The target is Peptidase C1A papain C-terminal domain-containing protein, from Rhipicephalinae.

Target sequence: MLMAGFAALDQEYTEEQWEYFKLTYAVLVSDTLQQNTGAVESQHFIRTGQLVDLSEQNLIDCSQDFGNLGCEGGRADQAFEYIIQNKGVDLEELYPYAFKTMPCAFDKGAVGATLSGFHIVPQMSEEQLQIAVATVGPVAVVIDAAHDDFFQYHQGIYNNPFCSASDVNYGLLVVGYGTANGIDYWICKNSMGPDWGEHGYIRMARNKQNQCGIATSATYPEI

Starting minibinder: MKITQDEDGDITVEIENESPVEVLWAFFDFLMKNMPMEEAKQLALQLAFLLKFYPSSKVLRVKK

Modelled complex:
Amino acid sequence: MLMAGFAALDQEYTEEQWEYFKLTYAVLVSDTLQQNTGAVESQHFIRTGQLVDLSEQNLIDCSQDFGNLGCEGGRADQAFEYIIQNKGVDLEELYPYAFKTMPCAFDKGAVGATLSGFHIVPQMSEEQLQIAVATVGPVAVVIDAAHDDFFQYHQGIYNNPFCSASDVNYGLLVVGYGTANGIDYWICKNSMGPDWGEHGYIRMARNKQNQCGIATSATYPEI
Amino acid sequence: MKITQDEDGDITVEIENESPVEVLWAFFDFLMKNMPMEEAKQLALQLAFLLKFYPSSKVLRVKK
Repeated sequence: MLMAGFAALDQEYTEEQWEYFKLTYAVLVSDTLQQNTGAVESQHFIRTGQLVDLSEQNLIDCSQDFGNLGCEGGRADQAFEYIIQNKGVDLEELYPYAFKTMPCAFDKGAVGATLSGFHIVPQMSEEQLQIAVATVGPVAVVIDAAHDDFFQYHQGIYNNPFCSASDVNYGLLVVGYGTANGIDYWICKNSMGPDWGEHGYIRMARNKQNQCGIATSATYPEI
Repeated sequence: MKITQDEDGDITVEIENESPVEVLWAFFDFLMKNMPMEEAKQLALQLAFLLKFYPSSKVLRVKK
């Protein structure tokens, strides 16, 4: 059902080509989509042992009343609030990408996960972010990624002292942390696929004065 | 919209009135018709990134 609801397309693409376009589309329309669903999927797995694939299109179409901008972006806390009040978010399989904002088509029978709440990590506190990652699991964050060296990141610990700690603009999922050669780092999942960075991950400088705003806008959902 | 590729493989995208999504689709279609998927992957992501962070630009340069 790759072309359903997308009238501008009449090209036949392979499944791999469509999955890759979906990836690039998600980068364009909202950097919070995959991190939001990723955080919920992680907590759902921790609670239930089941890994589900949740619908970003459901969030695009249905969370605008919570301040999200549809295809033009959104915030993790606004997406979580939608899921709480809506009493769920649908499975990706049953509410797939339409590659544009569509009328909300939420289906109670297609729900893959629900939330009871969410938590905001104390602003600017890398210490509290570390505690949350260690005790709760993956945490949705927003960083300053508007630098050429971020996009061209290949490997190693990303360290850009000119990154803004306050002007954040790109969502990541912090999944861990560590230390290498005396340098503390965060392990962050990016939404640019497994060929980007370190198998789809970036290690970012940790305890360097909230570099890139890693702890500026950090949230996690509660199942 | 105009898509041109130079001798080094770098691609220039000239935008007229297309939305960012329309630009991404046209570029993706160009890539799928002109190179294998493995080569196209990073170029498509680069354009998506440029469109996100430079939404007012009418000329984007995608480097191979």

Every structure and outcome here is predicted by a model rather than measured, and real binding may differ.

Suppose you might order a variant with aspartate in place of Lys52, on the binder's second helix. Does it bind better or worse than the starting design?

Result: Worse; predicted binding drops. Lys52 forms a salt bridge with target Asp31 and rests against Tyr170, whereas the variant cannot be placed confidently. Facing Asp31 with another negative charge probably turns attraction into repulsion.

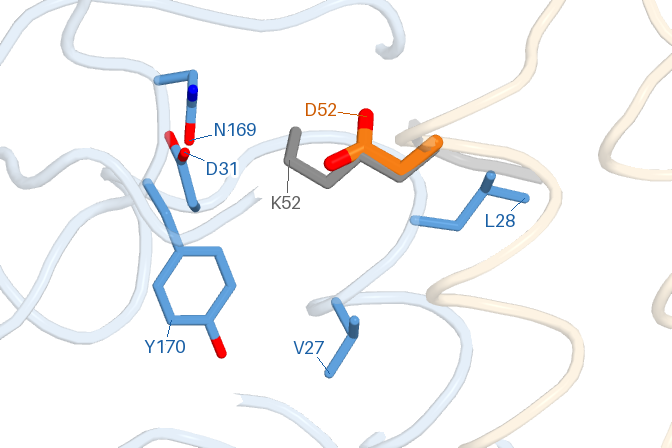
Aspartate (orange) in place of Lys52 (gray), overlaid on the earlier pose near target Asp31 and Tyr170 (blue). Dashes in these pictures mark polar contacts in a single prediction; only those that persist from model to model count as bonds in the text.

Judge valine in place of Met37, also on the second helix: does binding drop?

Result: Yes, it drops in the model. Methionine lies against target Glu16, Gln17 and Tyr20, and with valine the docking becomes uncertain. The short, branched side chain may lack the reach.

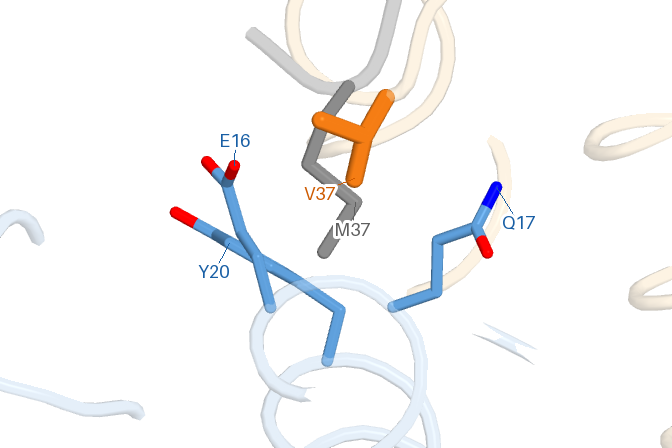
Valine in place of Met37, beside target Glu16, Gln17 and Tyr20.

Does a variant with phenylalanine in place of Lys41 and tryptophan in place of Gln42 outperform the incumbent, our best design so far?

Result: No, it is predicted to underperform, with no reliable placement. On the second helix, Lys41 forms salt bridges with target Glu16 and Asp195, while Gln42 only grazes the surface. Losing the charge may hurt, but the swaps cannot be separated.

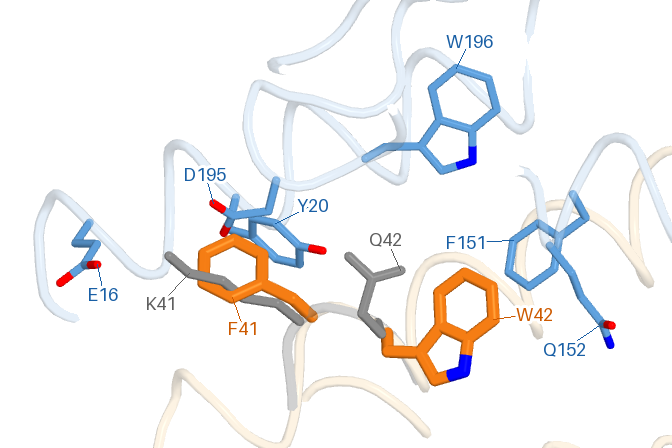
Phenylalanine and tryptophan in place of Lys41 and Gln42, overlaid on the earlier pose near target Glu16, Tyr20 and Asp195.

Would lysine in place of Gln46, on the second helix, bind better or worse?

Result: Neither; predicted binding is about the same. Both side chains lean on target Phe151, and the added charge appears to gain nothing. The starting design remains the incumbent.

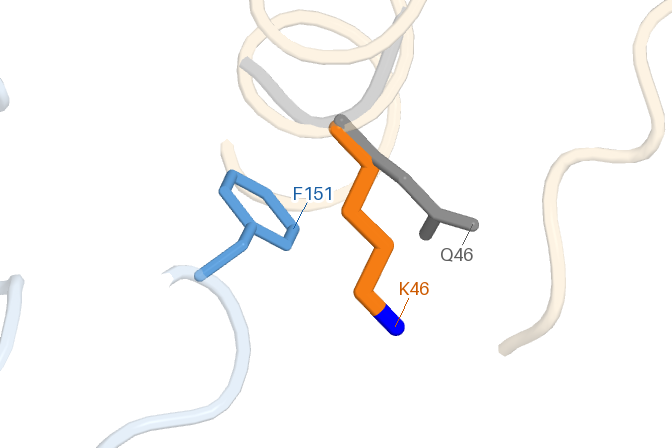
Lysine in place of Gln46, beside target Phe151.

Consider phenylalanine in place of Trp25, on the first helix: does binding drop?

Result: No, predicted binding climbs, and this becomes the incumbent. Both rings touch target Phe6, Leu9, Trp18 and Phe21, so the contacts alone do not explain the gain. Perhaps the smaller ring fits this hydrophobic patch more comfortably.

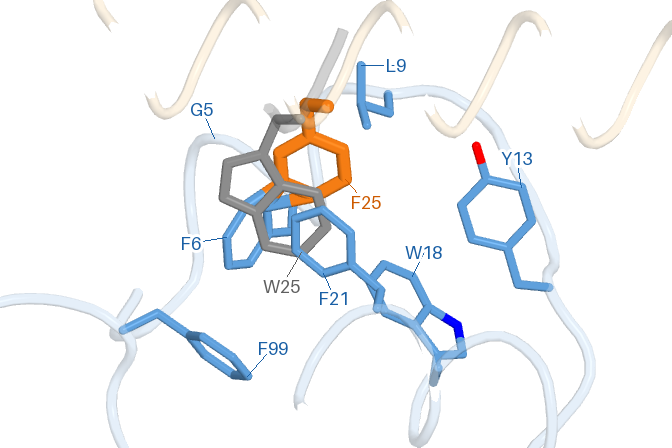
Phenylalanine in place of Trp25, among target Phe6, Leu9, Trp18 and Phe21.

Does phenylalanine in place of neighbouring Leu24 outperform the incumbent?

Result: No, it underperforms in the model. Leucine nestles among target Phe21, Thr24, Tyr25 and Leu28, while the variant's position is doubtful. A rigid ring may crowd that target helix.

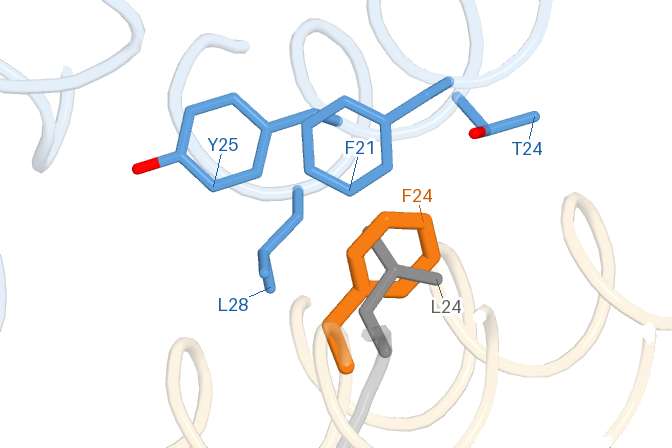
Phenylalanine in place of Leu24, against target Phe21, Thr24, Tyr25 and Leu28.

If you order glycine in place of Phe49, on the second helix, should you expect better or worse binding?

Result: Worse; computed binding falls. The ring presses on target Phe151, which glycine merely brushes, and binder Lys52 loses target Tyr170. New contacts with target Gln152, His154 and Asp195 apparently cannot compensate. Glycine may also loosen the helix.

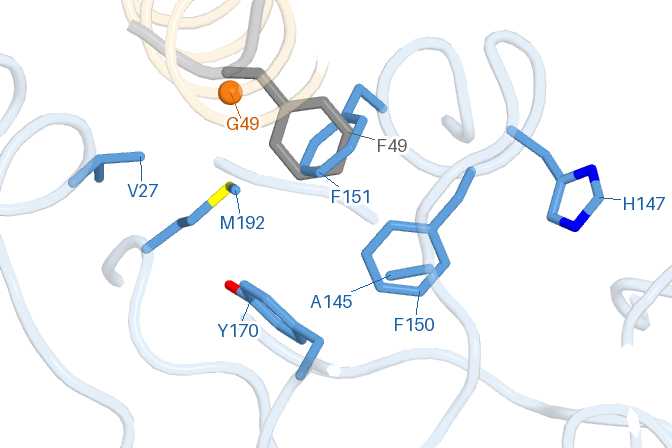
Glycine in place of Phe49, near target Val27, Phe151 and Met192.

Judge leucine in place of Ala44, on the same helix: does binding fall?

Result: No, it is predicted to rise, and the swap is kept. Alanine scarcely reaches target Tyr20 and Thr24, whereas leucine sits against both, plausibly filling a gap. The binder's first helix also gains contacts with target Leu2, Tyr13 and Trp18.

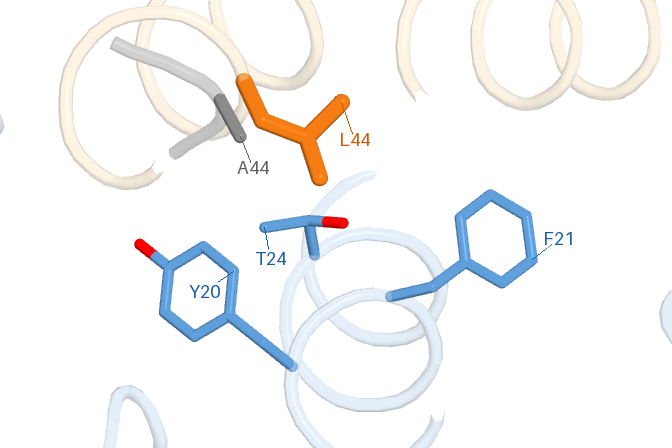
Leucine in place of Ala44, beside target Tyr20, Phe21 and Thr24.

Does leucine in place of Phe28, on the first helix, beat the incumbent?

Result: No, predicted binding is far worse. Phenylalanine contacts target Tyr13, Gln17, Trp18 and Phe21, and with leucine no convincing arrangement emerges. This aromatic cluster seems to need a broad ring as well as hydrophobicity.

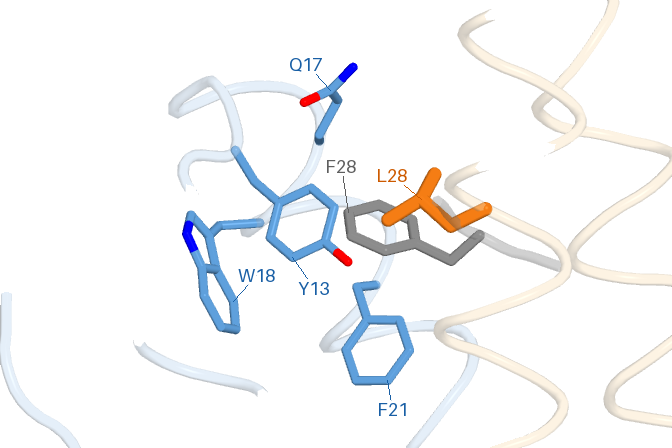
Leucine in place of Phe28, among target Tyr13, Gln17, Trp18 and Phe21.

Is binding better or worse with valine in place of Lys52?

Result: Worse; modelled binding declines. In the incumbent, lysine pairs with target Asp31 and hydrogen bonds to the backbone of Val27 and Ser30. Valine offers only nonpolar contact with target Leu28, probably a poor trade. Binder Lys41 also loses its salt bridge to target Asp195.

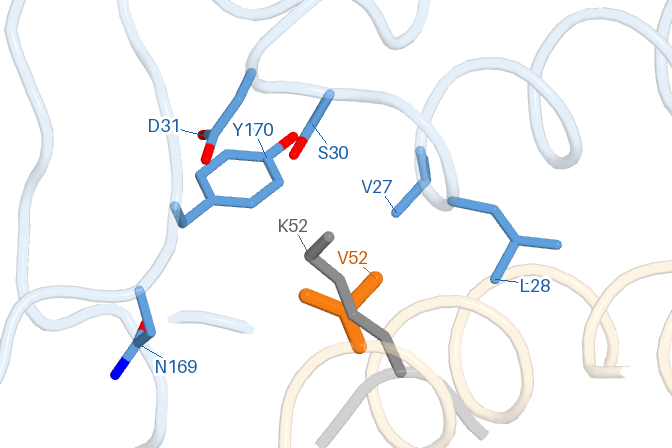
Valine in place of Lys52, near target Val27, Leu28, Ser30 and Asp31.

Weigh phenylalanine in place of Met37 together with arginine in place of Lys52: does binding drop?

Result: No, predicted binding climbs, and both swaps carry forward. Phe37 keeps methionine's partners. Arg52 retains the bridge to target Asp31, touches Leu28 and hydrogen bonds to the backbone of Asn169 instead of Val27 and Ser30. Binder Lys41 loses its bridge to target Glu16. Neither swap can be credited alone.

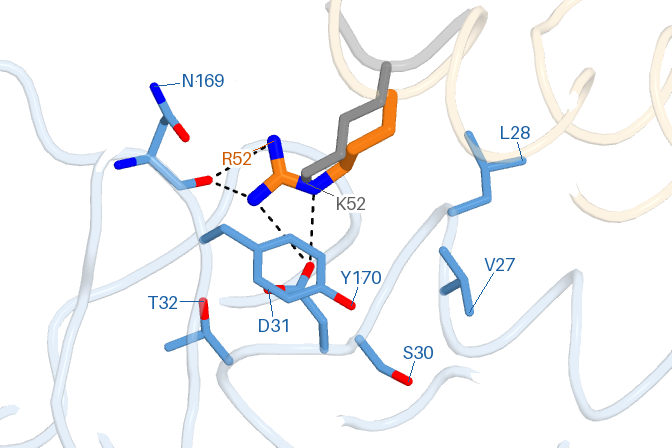
Arginine in place of Lys52, near target Leu28, Asp31 and Asn169.

Does threonine in place of Leu24, with asparagine in place of Arg52, outperform this incumbent?

Result: No, it falls far short in the model and cannot be docked with confidence. Threonine offers less hydrophobic surface to target Phe21 and Tyr25, and asparagine cannot form a salt bridge with Asp31. Either loss, or both, could be responsible.

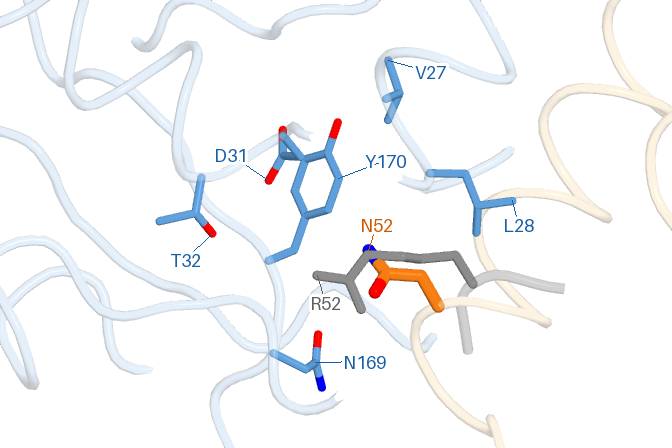
Asparagine in place of Arg52, near target Leu28, Asp31 and Asn169.

Imagine ordering glutamate in place of Lys41. Does it bind better or worse?

Result: Far worse; predicted binding plunges. The packing and backbone hydrogen bond with target Tyr20 survive, but the salt bridge to Asp195 goes, and binder Phe28 loses target Trp18. Reversing the charge beside an acid likely outweighs new contacts with target Val27, Leu28 and Tyr170.

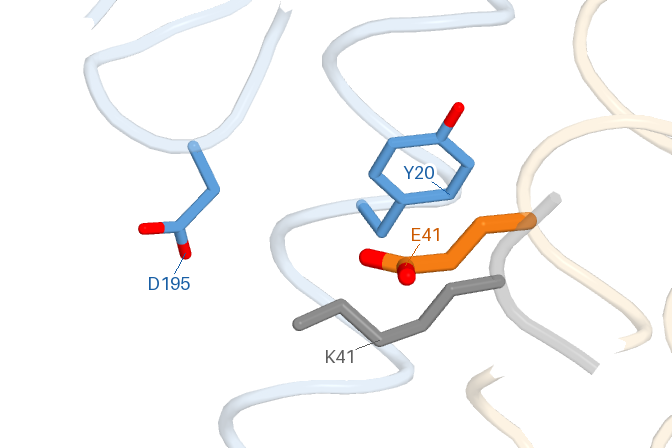
Glutamate in place of Lys41, beside target Tyr20 and Asp195.

Judge arginine in place of Leu50, on the second helix: does binding drop?

Result: Yes, predicted binding drops sharply, and the complex becomes uncertain. Leu50 has no consistent target partner, so lost contacts cannot explain this. Perhaps the leucine supports the binder's own fold.

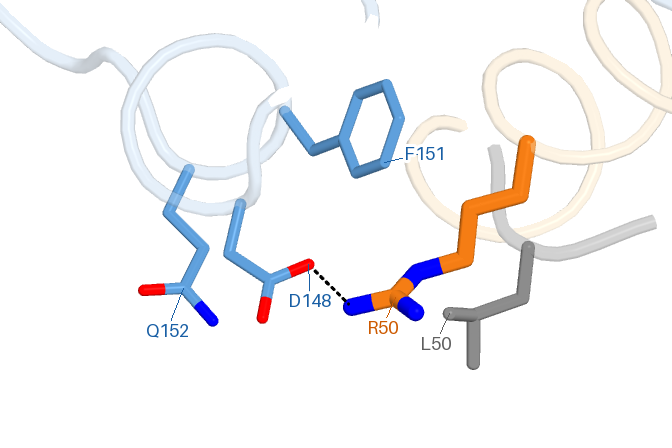
Arginine in place of Leu50, with target Asp148, Phe151 and Gln152.

Does glutamate in place of Phe53, further along that helix, outdo the incumbent?

Result: No, it is expected to bind far worse. The ring covers target Ala145, Ala146, Asn169 and Tyr170, while glutamate just skims Asn169. A charged group seems ill suited to this largely nonpolar patch.

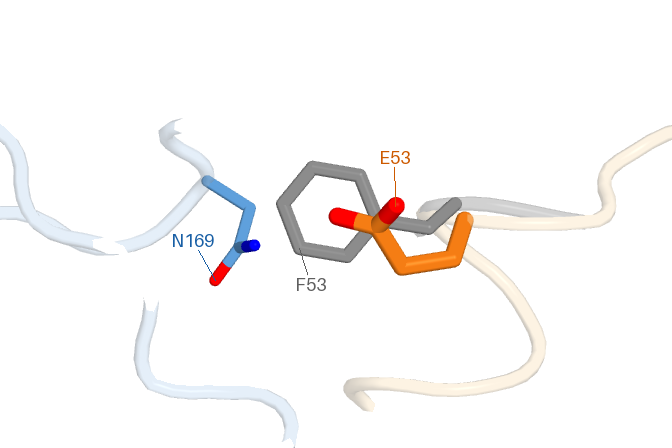
Glutamate in place of Phe53 near target Asn169, with the old binder overlaid on the new pose.

Would isoleucine in place of Phe25, with tryptophan in place of Met32, bind better or worse?

Result: Much worse, by prediction. On the first helix, Trp32 keeps methionine's contacts with target Tyr13 and Gln17, but Ile25 loses Tyr13 and Trp18. Binder Leu24 and Phe28 also lose target Thr24 and Trp18, respectively. The missing ring is a plausible cause, though tryptophan's bulk may contribute.

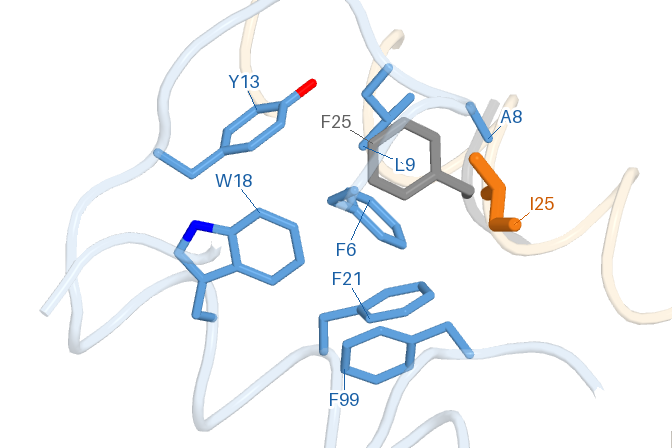
Isoleucine in place of Phe25, among target Phe6, Leu9, Tyr13, Trp18 and Phe21.

Consider arginine in place of Lys33, on the first helix: does binding fall?

Result: No, predicted binding holds steady, and the incumbent stays. Lysine has no lasting target contact; arginine reaches target Gln11, and binder Glu22 picks up target Phe6. These seemingly peripheral contacts may add little.

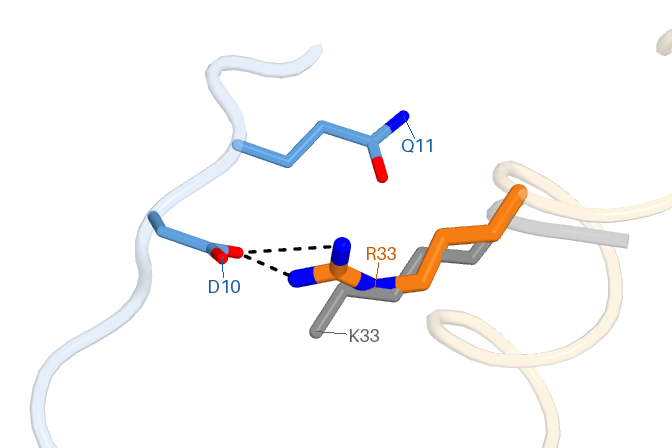
Arginine in place of Lys33, near target Asp10 and Gln11.

Does phenylalanine in place of Gln46 outperform the incumbent?

Result: Yes, it is predicted to outperform, and the swap is kept. The partner is still target Phe151, but an aromatic ring probably matches it better than glutamine or lysine does.

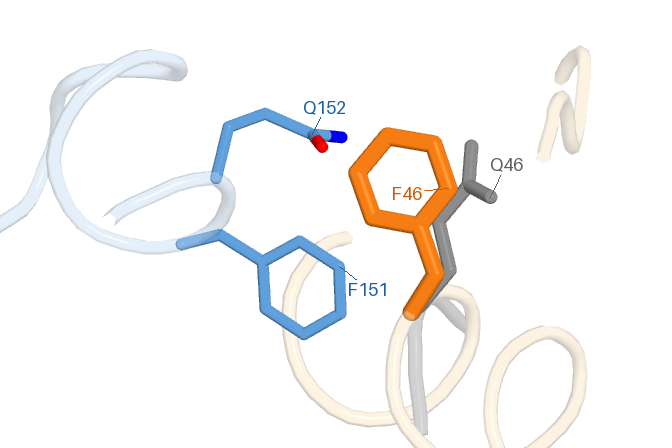
Phenylalanine in place of Gln46, beside target Phe151 and Gln152.

The best design overall carries Phe25, Phe37, Leu44, Phe46 and Arg52. Its interface is confidently modelled, and it is predicted to bind far better than the start.

Final sequence: MKITQDEDGDITVEIENESPVEVLFAFFDFLMKNMPFEEAKQLLLFLAFLLRFYPSSKVLRVKK

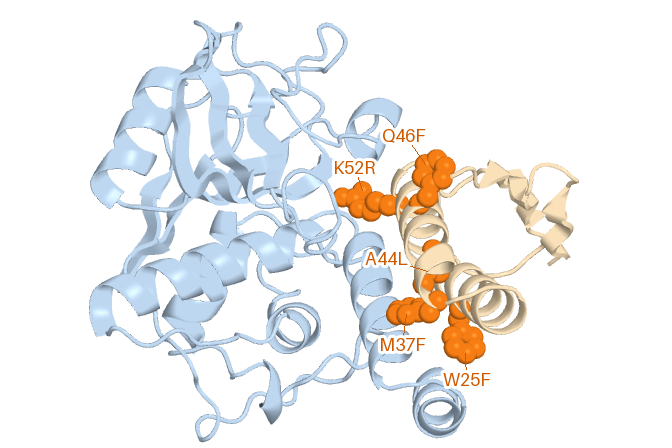
The final complex, with the target pale blue, the binder pale orange and the changed side chains as orange spheres.

So what does this target want? On the binder's first helix, the predictions favor phenylalanines at 25 and 28 against target Tyr13, Trp18 and Phe21, with leucine at 24. On the second, they favor leucine at 44 against target Tyr20 and Thr24, rings at 46 and 49 against target Phe151, and a ring at 53 against target Tyr170. Positive charges suit binder positions 41 and 52, facing target Asp195 and Asp31. Position 37 seems to suit a large hydrophobic side chain, though phenylalanine there is tested only alongside Arg52.

The predictions argue against removing or reversing those charges, trading interface rings for smaller nonaromatic or acidic side chains, putting a ring at 24 or shortening 37 to valine. They also disfavor arginine at 50, even though the leucine there makes no regular contact with the target.